The target is an ABM domain-containing protein from Thermoplasmatales, and the sequence used here may be just one domain of it. Its binding site lies mainly on beta strands and the C-terminal tail, where hydrophobic side chains mix with charged ones.

Target sequence: MSEEIVNIGFFYDVKRGHESEFERQFSDVLRYLKENGKGIKDAKLYREVDSSQYLILSTWESVDAFREFVESEAFKSVTHSGAEILNGKPYHRIFLTHIPQ

Starting design, a 76-residue minibinder: MKMKKLKKVVDLDGEIHLYMELVDPDTGAEYHQIVKLKDAKLYVDFDYEDDRWAVWVEFEKDGKPYAFPIPLEELN

Predicted complex (target, then binder):
């Protein structure tokens, strides 16, 4: 398999009233990942209109870089606090790159 | 290629985007696409493949035009 950029969507259901804290945590985690060379290329945060459901679209250098993140202490720390600000466990989906010609 | 899902999402600057999940029905491969709402065109036209009137999302990516009908279960 060639080394392919990997696109990952993360889906979160945030408790009402905790939106700003979630958004701050996203910014902190992204900064950490970029400053420490963890193989993330980009990530953008979106909120579904009229809800507190969030989508993070991220681009990673490889599947291995993504796997190392989800197995990392940084990721475990965020999920450990999840019961305080999330309505249940988040999930992710792996996508191919943008639509082909 | 068929759209399976459409969501309206807003970024931190308050701009609305259309998030789409697409699937290749022959291979099952899944793709995503996100486009600013202002860069998309929504219109009603007949879908000759499914033999019905549909709402379409039209946008340009990397200089190439795309248009997909919104699945009925995503309209409301």
């Amino acid at each position: 398999m060639s080394e392919e950029i990997v696109n990952i969507g993360f889906f979160y259901d945030v408790k009402r009233g905790h939106e700003s804290e979630f958004e701050r945590q996203f910014s902190d985690v992204l900064r950490y990942l970029k400053e420490n060379g963890k193989g993330i290329k980009d990530a953008k945060l979106y909120r579904e209109v009229d809800s507190s459901q969030y989508l993070i679209l991220s681009t990673w250098e490889s599947v291995d870089a993504f796997r190392e993140f989800v197995e990392s202490e940084a990721f475990k720390s965020v999920t450990h606090s999840g019961a305080e600000i999330l309505n249940g466990k988040p999930y992710h989906r792996i996508f191919l790159t943008h639509i082909p010609q | 290629m068929k759209m399976k899902k459409l969501k309206k999402v807003v970024d931190l600057d308050g701009e609305i985007h259309l998030y789409m999940e697409l699937v290749d029905p022959d291979t099952g491969a899944e793709y995503h696409q996100i486009v600013k709402l202002k860069d998309a065109k929504l219109y009603v036209d007949f879908d000759y493949e499914d033999d019905r009137w549909a709402v379409w999302v039209e946008f340009e990516k990397d200089g190439k035009p795309y248009a997909f009908p919104i699945p009925l279960e995503e309209l409301n």

The binder's first strand pairs with the target around R47 and V49, while its third strand runs beside target F95 to P100. Every structure and binding effect here is computed, and only experiments could confirm them. Each step makes substitutions in the best design so far and is compared with it.

Problem: What do L22F and I34L, in the binder's second and third strands, do together?

Solution: The pair is predicted to bind about as tightly as before. F22 takes over the leucine's contact with target I99, and L34 meets target Y46 and L57 just as the isoleucine does. Both swaps preserve hydrophobic character, and neither is kept.

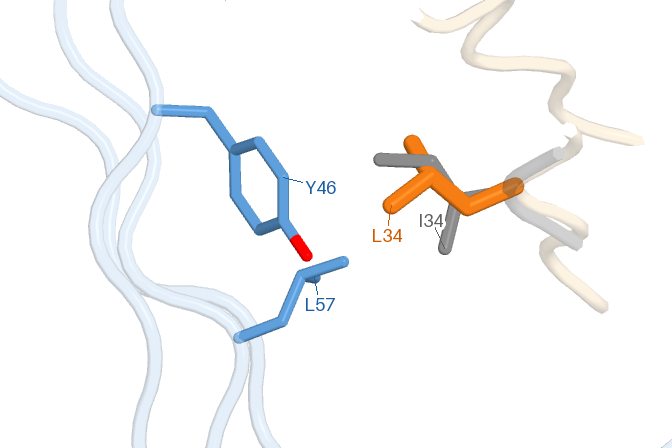
I34L beside target Y46 and L57, with the old side chain gray, the new one orange and target residues blue. Each close-up shows one of several predicted models, with close polar atoms joined by dashes; the text counts only contacts that most of the models share.

Problem: How does Y19S, in the binder's second strand, fare?

Solution: It is predicted to bind far more weakly. Y19 lies against a hydrophobic patch of target F11, L55 and L57, whereas the serine variant has no reliable placement. Serine is probably too small and polar to cover that patch, and the tyrosine stays.

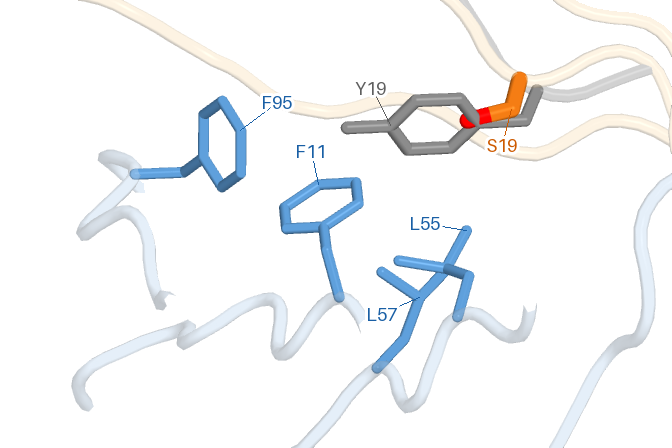
Y19S laid onto the earlier pose, with target F11, L55, L57 and F95.

Problem: What happens when F59Y adds a hydroxyl in the binder's fifth strand?

Solution: Predicted binding is essentially unchanged, and F59 stays. The phenylalanine touches target I99, while the tyrosine makes no lasting contact with the target. Binder M1 also lets go of target P100, so both contacts appear dispensable here.

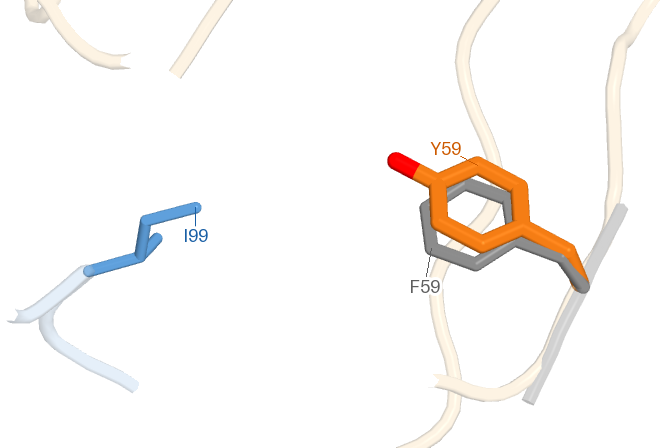
F59Y near target I99.

Problem: What is the effect of Y66R in the binder's sixth strand?

Solution: The arginine variant is predicted to bind much more weakly and is dropped. Y66 rests against target I99, but with R66 the complex cannot be modelled with confidence. A flexible, charged chain may be a poor replacement for a flat ring beside this hydrophobic residue.

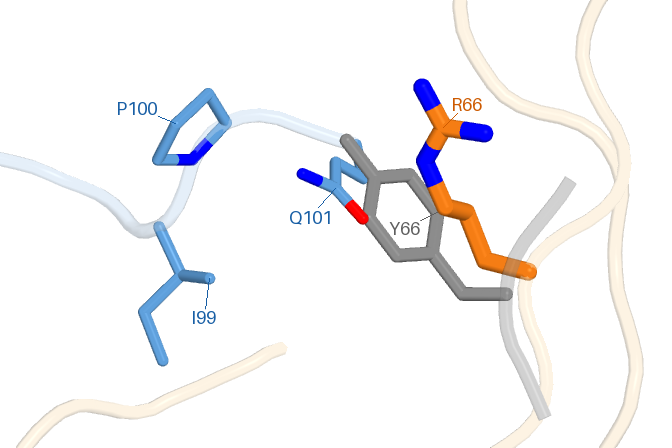
Y66R with target I99, P100 and Q101.

Problem: What follows from D11G, which removes a side chain from the binder's first strand?

Solution: This design is predicted to bind about equally well. D11 lies against target Y46, while glycine only grazes target L45 and Y46. The aspartate seems to contribute little, though with nothing gained it remains.

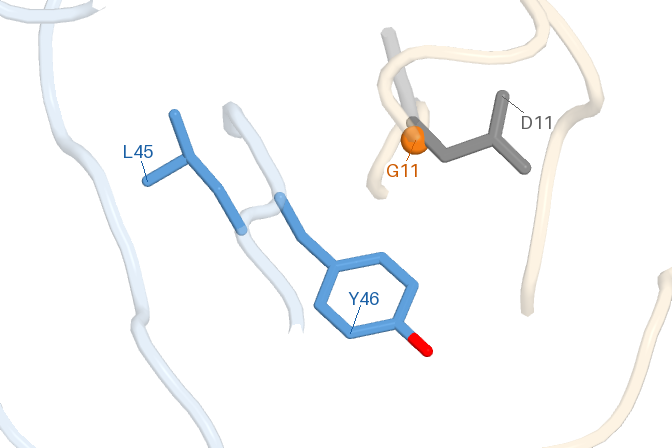
D11G next to target L45 and Y46.

Problem: How does a different ring, Y66H, perform in the binder's sixth strand?

Solution: Y66H is predicted to bind far more weakly, so it is discarded. The tyrosine's contact with target I99 gives way to an uncertain pose. Histidine is aromatic, but its ring may be too small and polar for this position.

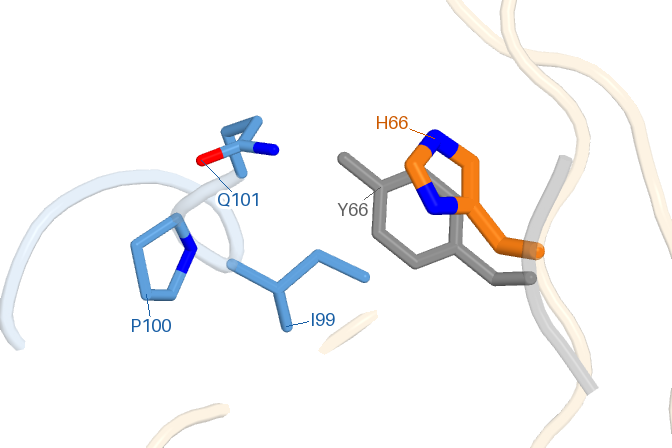
Y66H laid onto the earlier pose, with target I99, P100 and Q101.

Problem: What does the long side chain of Y19R do in the binder's second strand?

Solution: The result is predicted to bind much more weakly and is not kept. No dependable pose emerges once the tyrosine against target F11, L55 and L57 is gone. Arginine has length, but would presumably bring an unpaired charge into a greasy patch.

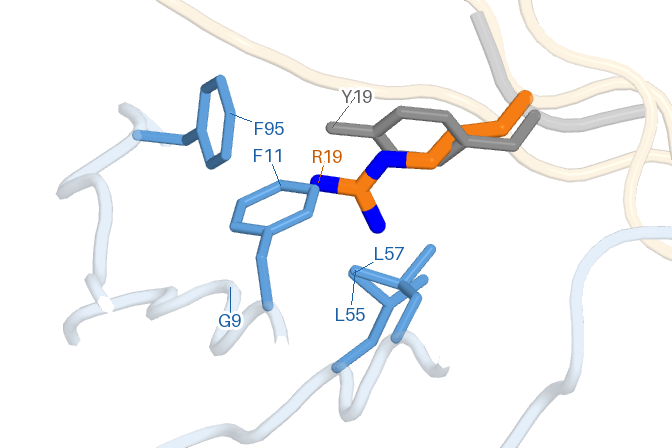
Y19R laid onto the earlier pose, with target G9, F11, L55, L57 and F95.

Problem: What comes of pairing L22M and Y66L, in the binder's second and sixth strands?

Solution: Together they are predicted to bind more weakly. Both original residues touch target I99, but M22 only brushes it and L66 has no consistent target contact. Binder M1 also leaves target P100. A looser hold on the tail could explain the decline, though neither substitution can be singled out, and both are dropped.

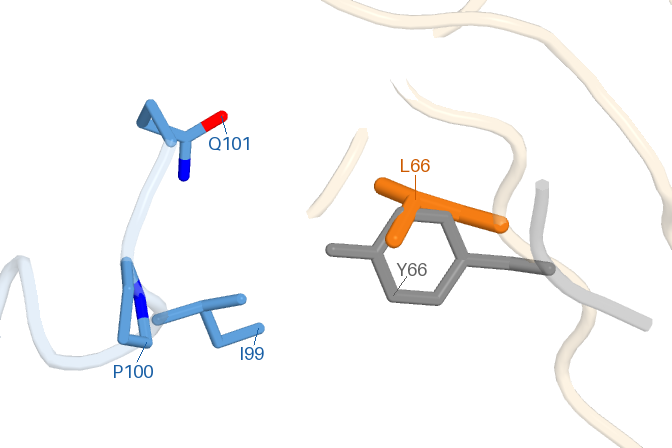
Y66L with target I99, P100 and Q101.

Problem: How does the binder respond to L12G, in a loop, combined with K64R in the sixth strand?

Solution: It is predicted to bind more weakly, and the pair is set aside. L12 reaches target E23, whereas G12 just skims target L45. R64 keeps the lysine's charge and its contact with target Q101. Lost packing or a floppier loop might be responsible, but this step cannot separate the substitutions.

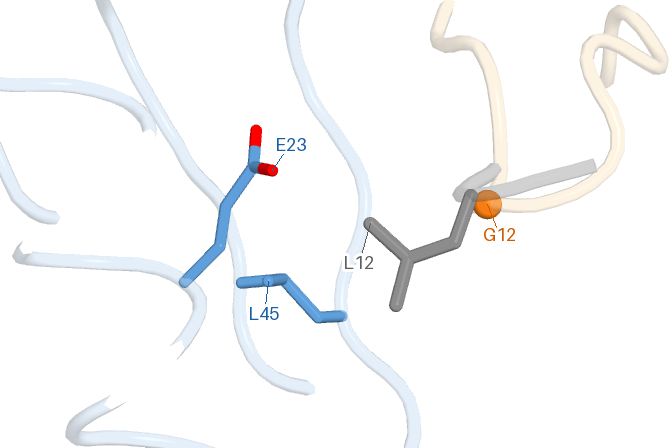
L12G with target E23 and L45.

Problem: What about V9I and V10A, neighbors in the binder's first strand?

Solution: This variant is predicted to bind far more weakly and goes no further. I9 retains the valine's contacts with target Y46 and E48 but loses R47. A10 keeps the backbone hydrogen bond to target R47 but no longer packs against it. Binder L12 also loses target E23, and binder Y19 loses target L57. The paired strands seem to need well-fitting side chains as well as backbone bonds.

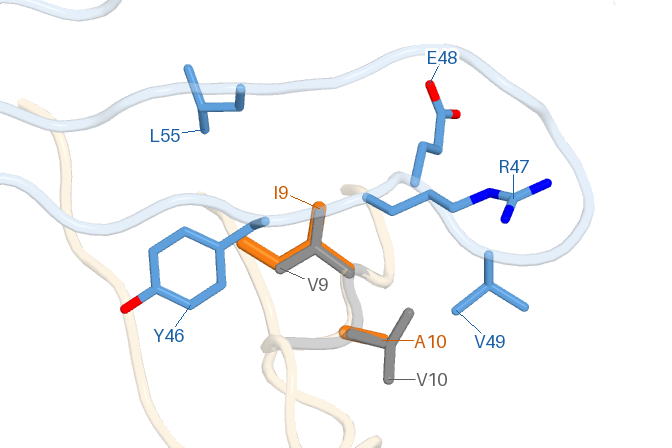
V9I and V10A with target Y46, R47, E48, V49 and L55.

Problem: What happens when K64Y trades a charge for a ring in the binder's sixth strand?

Solution: Predicted binding hardly moves, and K64 stays. Lysine and tyrosine both lie against target Q101, at the tip of the tail, which suggests that positive charge is unnecessary here.

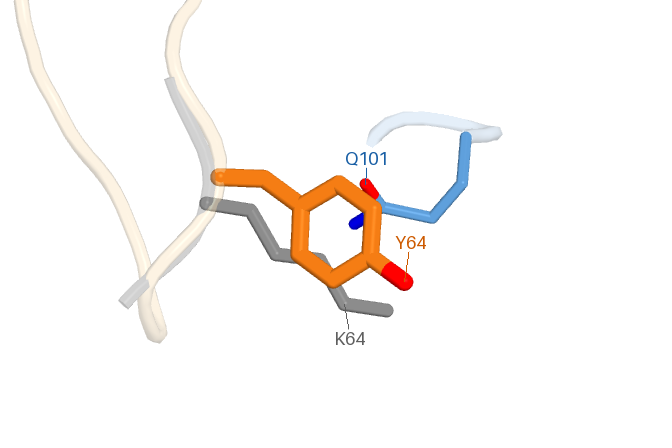
K64Y beside target Q101.

Problem: How do Y19L and Y31S, in the binder's second and third strands, fare together?

Solution: The combination is predicted to bind much more weakly and is rejected. L19 reaches target L55 but misses F11 and L57. Y31 spans target L96, H98, I99 and P100, while S31 makes no sustained contact. Binder E30 loses its backbone hydrogen bond to target L96, binder M1 leaves target P100, and binder H32 exchanges target N7 for R93. Removing both rings probably strips away too much packing, although their shares are unknown.

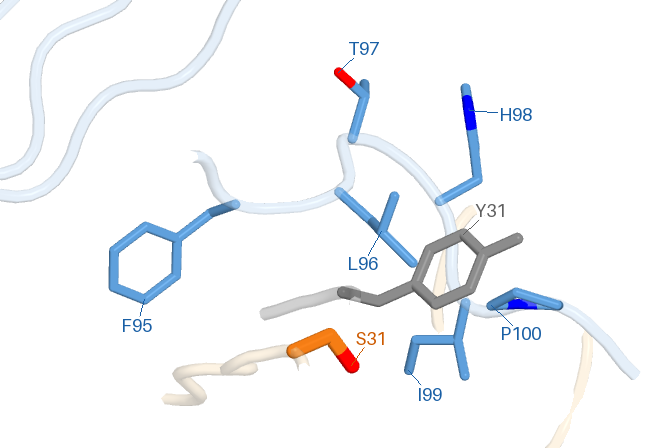
Y31S with target F95 through P100.

Problem: What does removing a hydroxyl with Y66F do in the binder's sixth strand?

Solution: The design is predicted to bind about as tightly, and Y66 is retained. Unlike tyrosine, F66 has no persistent target contact, while binder M1 now touches target I99. So the direct contact at position 66 does not readily explain the earlier losses. The six-membered ring may instead help shape the binder's own sheet.

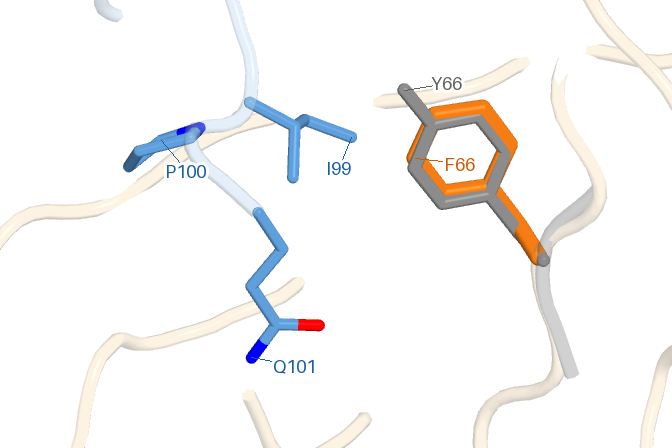
Y66F with target I99, P100 and Q101.

Problem: What is the effect of a larger ring, H17W, in the binder's second strand?

Solution: H17W is predicted to bind more weakly, so the histidine stays. H17 sits against target Y46, but tryptophan finds no stable contact and the binder shifts position. Its bulk may not fit the original arrangement.

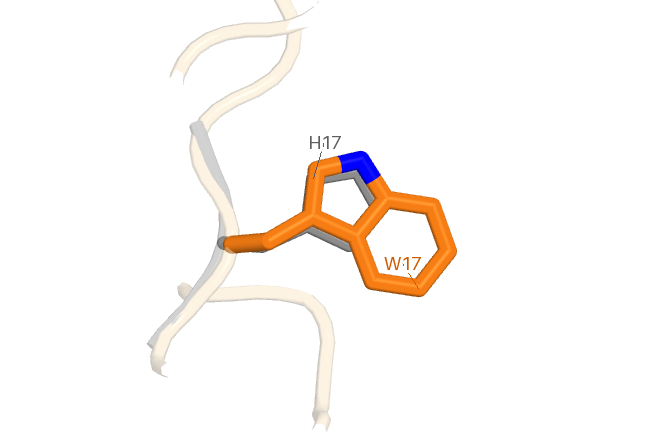
H17W with the old binder laid onto the new pose, and no target residue close enough to draw.

Problem: How does a branched side chain, Y66I, do in the binder's sixth strand?

Solution: It is predicted to bind far more weakly and is abandoned. Where tyrosine gives a defined pose against target I99, isoleucine leaves the placement uncertain. Hydrophobicity alone seems insufficient, consistent with a preference for the ring shared by tyrosine and phenylalanine.

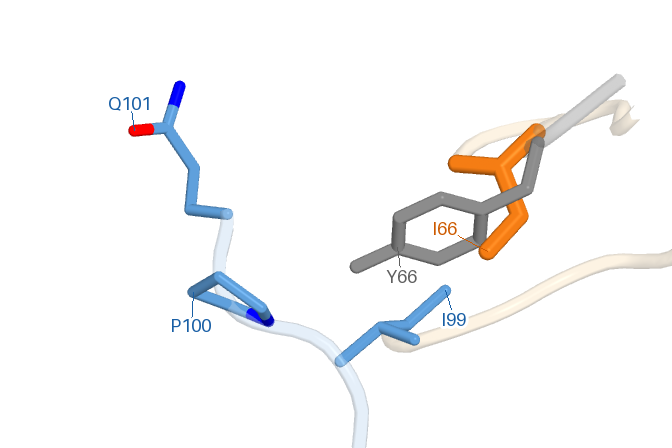
Y66I laid onto the earlier pose, with target I99, P100 and Q101.

Problem: What do V9T and Y19M, in the binder's first and second strands, do as a pair?

Solution: They are predicted to bind much more weakly, and neither is kept. V9 normally lies along target Y46, R47 and E48, and Y19 covers target F11, L55 and L57, but this variant has no trustworthy pose. Threonine adds polarity and methionine lacks a rigid ring, so either or both could be responsible.

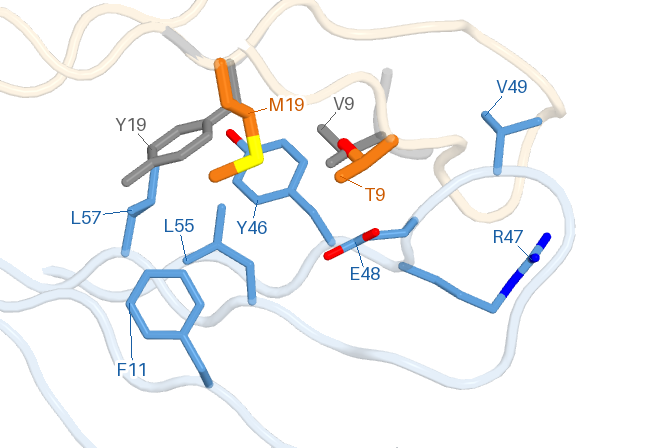
V9T and Y19M laid onto the earlier pose, with target F11, Y46 through V49, L55 and L57.

Problem: What comes of L12E, in a binder loop, together with H32I in the third strand?

Solution: The pair is predicted to bind more tightly and becomes the best design so far. Position 12 moves from target E23 to L45. H32 touches target N7, L57 and F95, while I32 holds F95 and adds a backbone hydrogen bond to target L96. Binder Q33 and K61 gain hydrogen bonds to the backbone of target T97, although binder M1 loses target P100 and binder Y19 loses target L57. Isoleucine favors strands and may improve the pairing here, but neither substitution is tested alone.

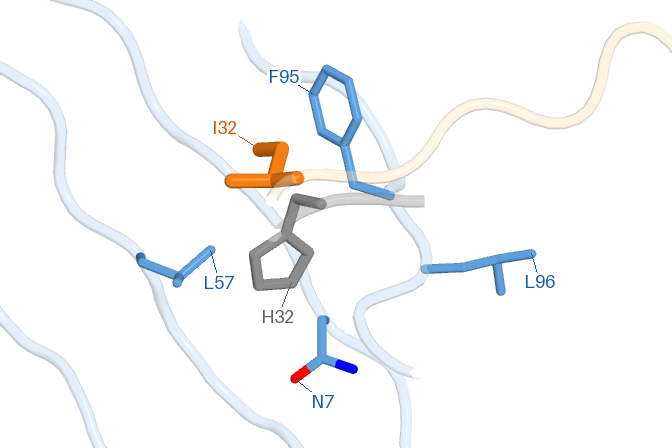
H32I with target N7, L57, F95 and L96.

Problem: With L12E and H32I in place, what does E30L do in the binder's third strand?

Solution: The new design is predicted to bind more tightly, and E30L is kept. In the starting design E30 forms a salt bridge with target R93, but by this step it lies against target F95 and makes a backbone hydrogen bond to target L96. Leucine preserves both of these contacts, and binder M1 regains target P100. A nonpolar side chain plausibly suits the F95 ring better than a carboxylate does.

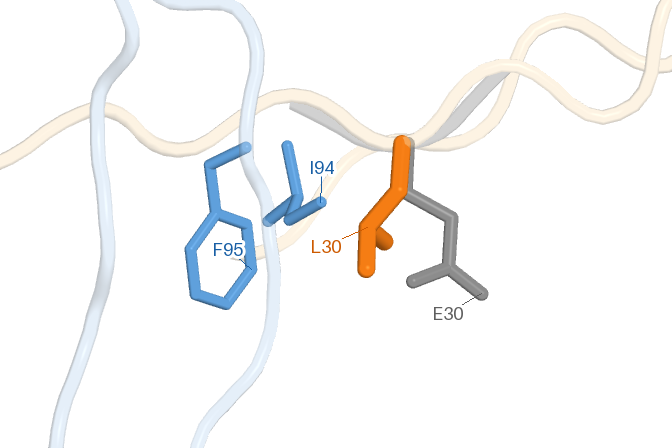
E30L beside target I94 and F95.

The best design overall carries L12E, E30L and H32I. It is predicted to bind far more tightly than the starting design, with a confidently modelled interface.

Final design: MKMKKLKKVVDEDGEIHLYMELVDPDTGALYIQIVKLKDAKLYVDFDYEDDRWAVWVEFEKDGKPYAFPIPLEELN

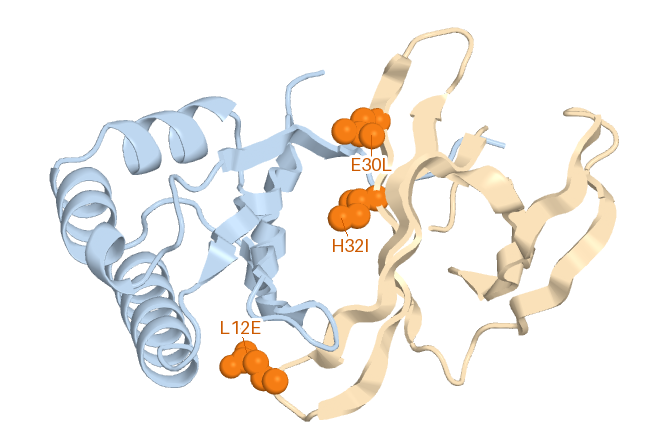
The final complex, with the target pale blue, the binder pale orange and side chains that differ from the start as orange spheres.

For this target, the predictions favor backbone pairing along both sides of the site, supported by hydrophobic packing. On one side, binder K8 and V10 hydrogen bond to target V49 and R47, binder K7 forms a salt bridge with target E48, and the valine pair at binder positions 9 and 10 is worth keeping. On the other, binder L30 and I32 place nonpolar side chains against target F95 and bond to the backbone of target L96. Binder Y31 lies along the tail, while binder Q33 and K61 bond to target T97.

The predictions also favor tyrosine at binder position 19, near target L55, and tyrosine or phenylalanine at position 66, near target I99. They argue against small or positively charged residues at 19, histidine or nonaromatic residues at 66, tryptophan at 17, and removing the rings at 19 and 31 together. Binder positions 11, 59 and 64 look more forgiving, at least for the substitutions tried.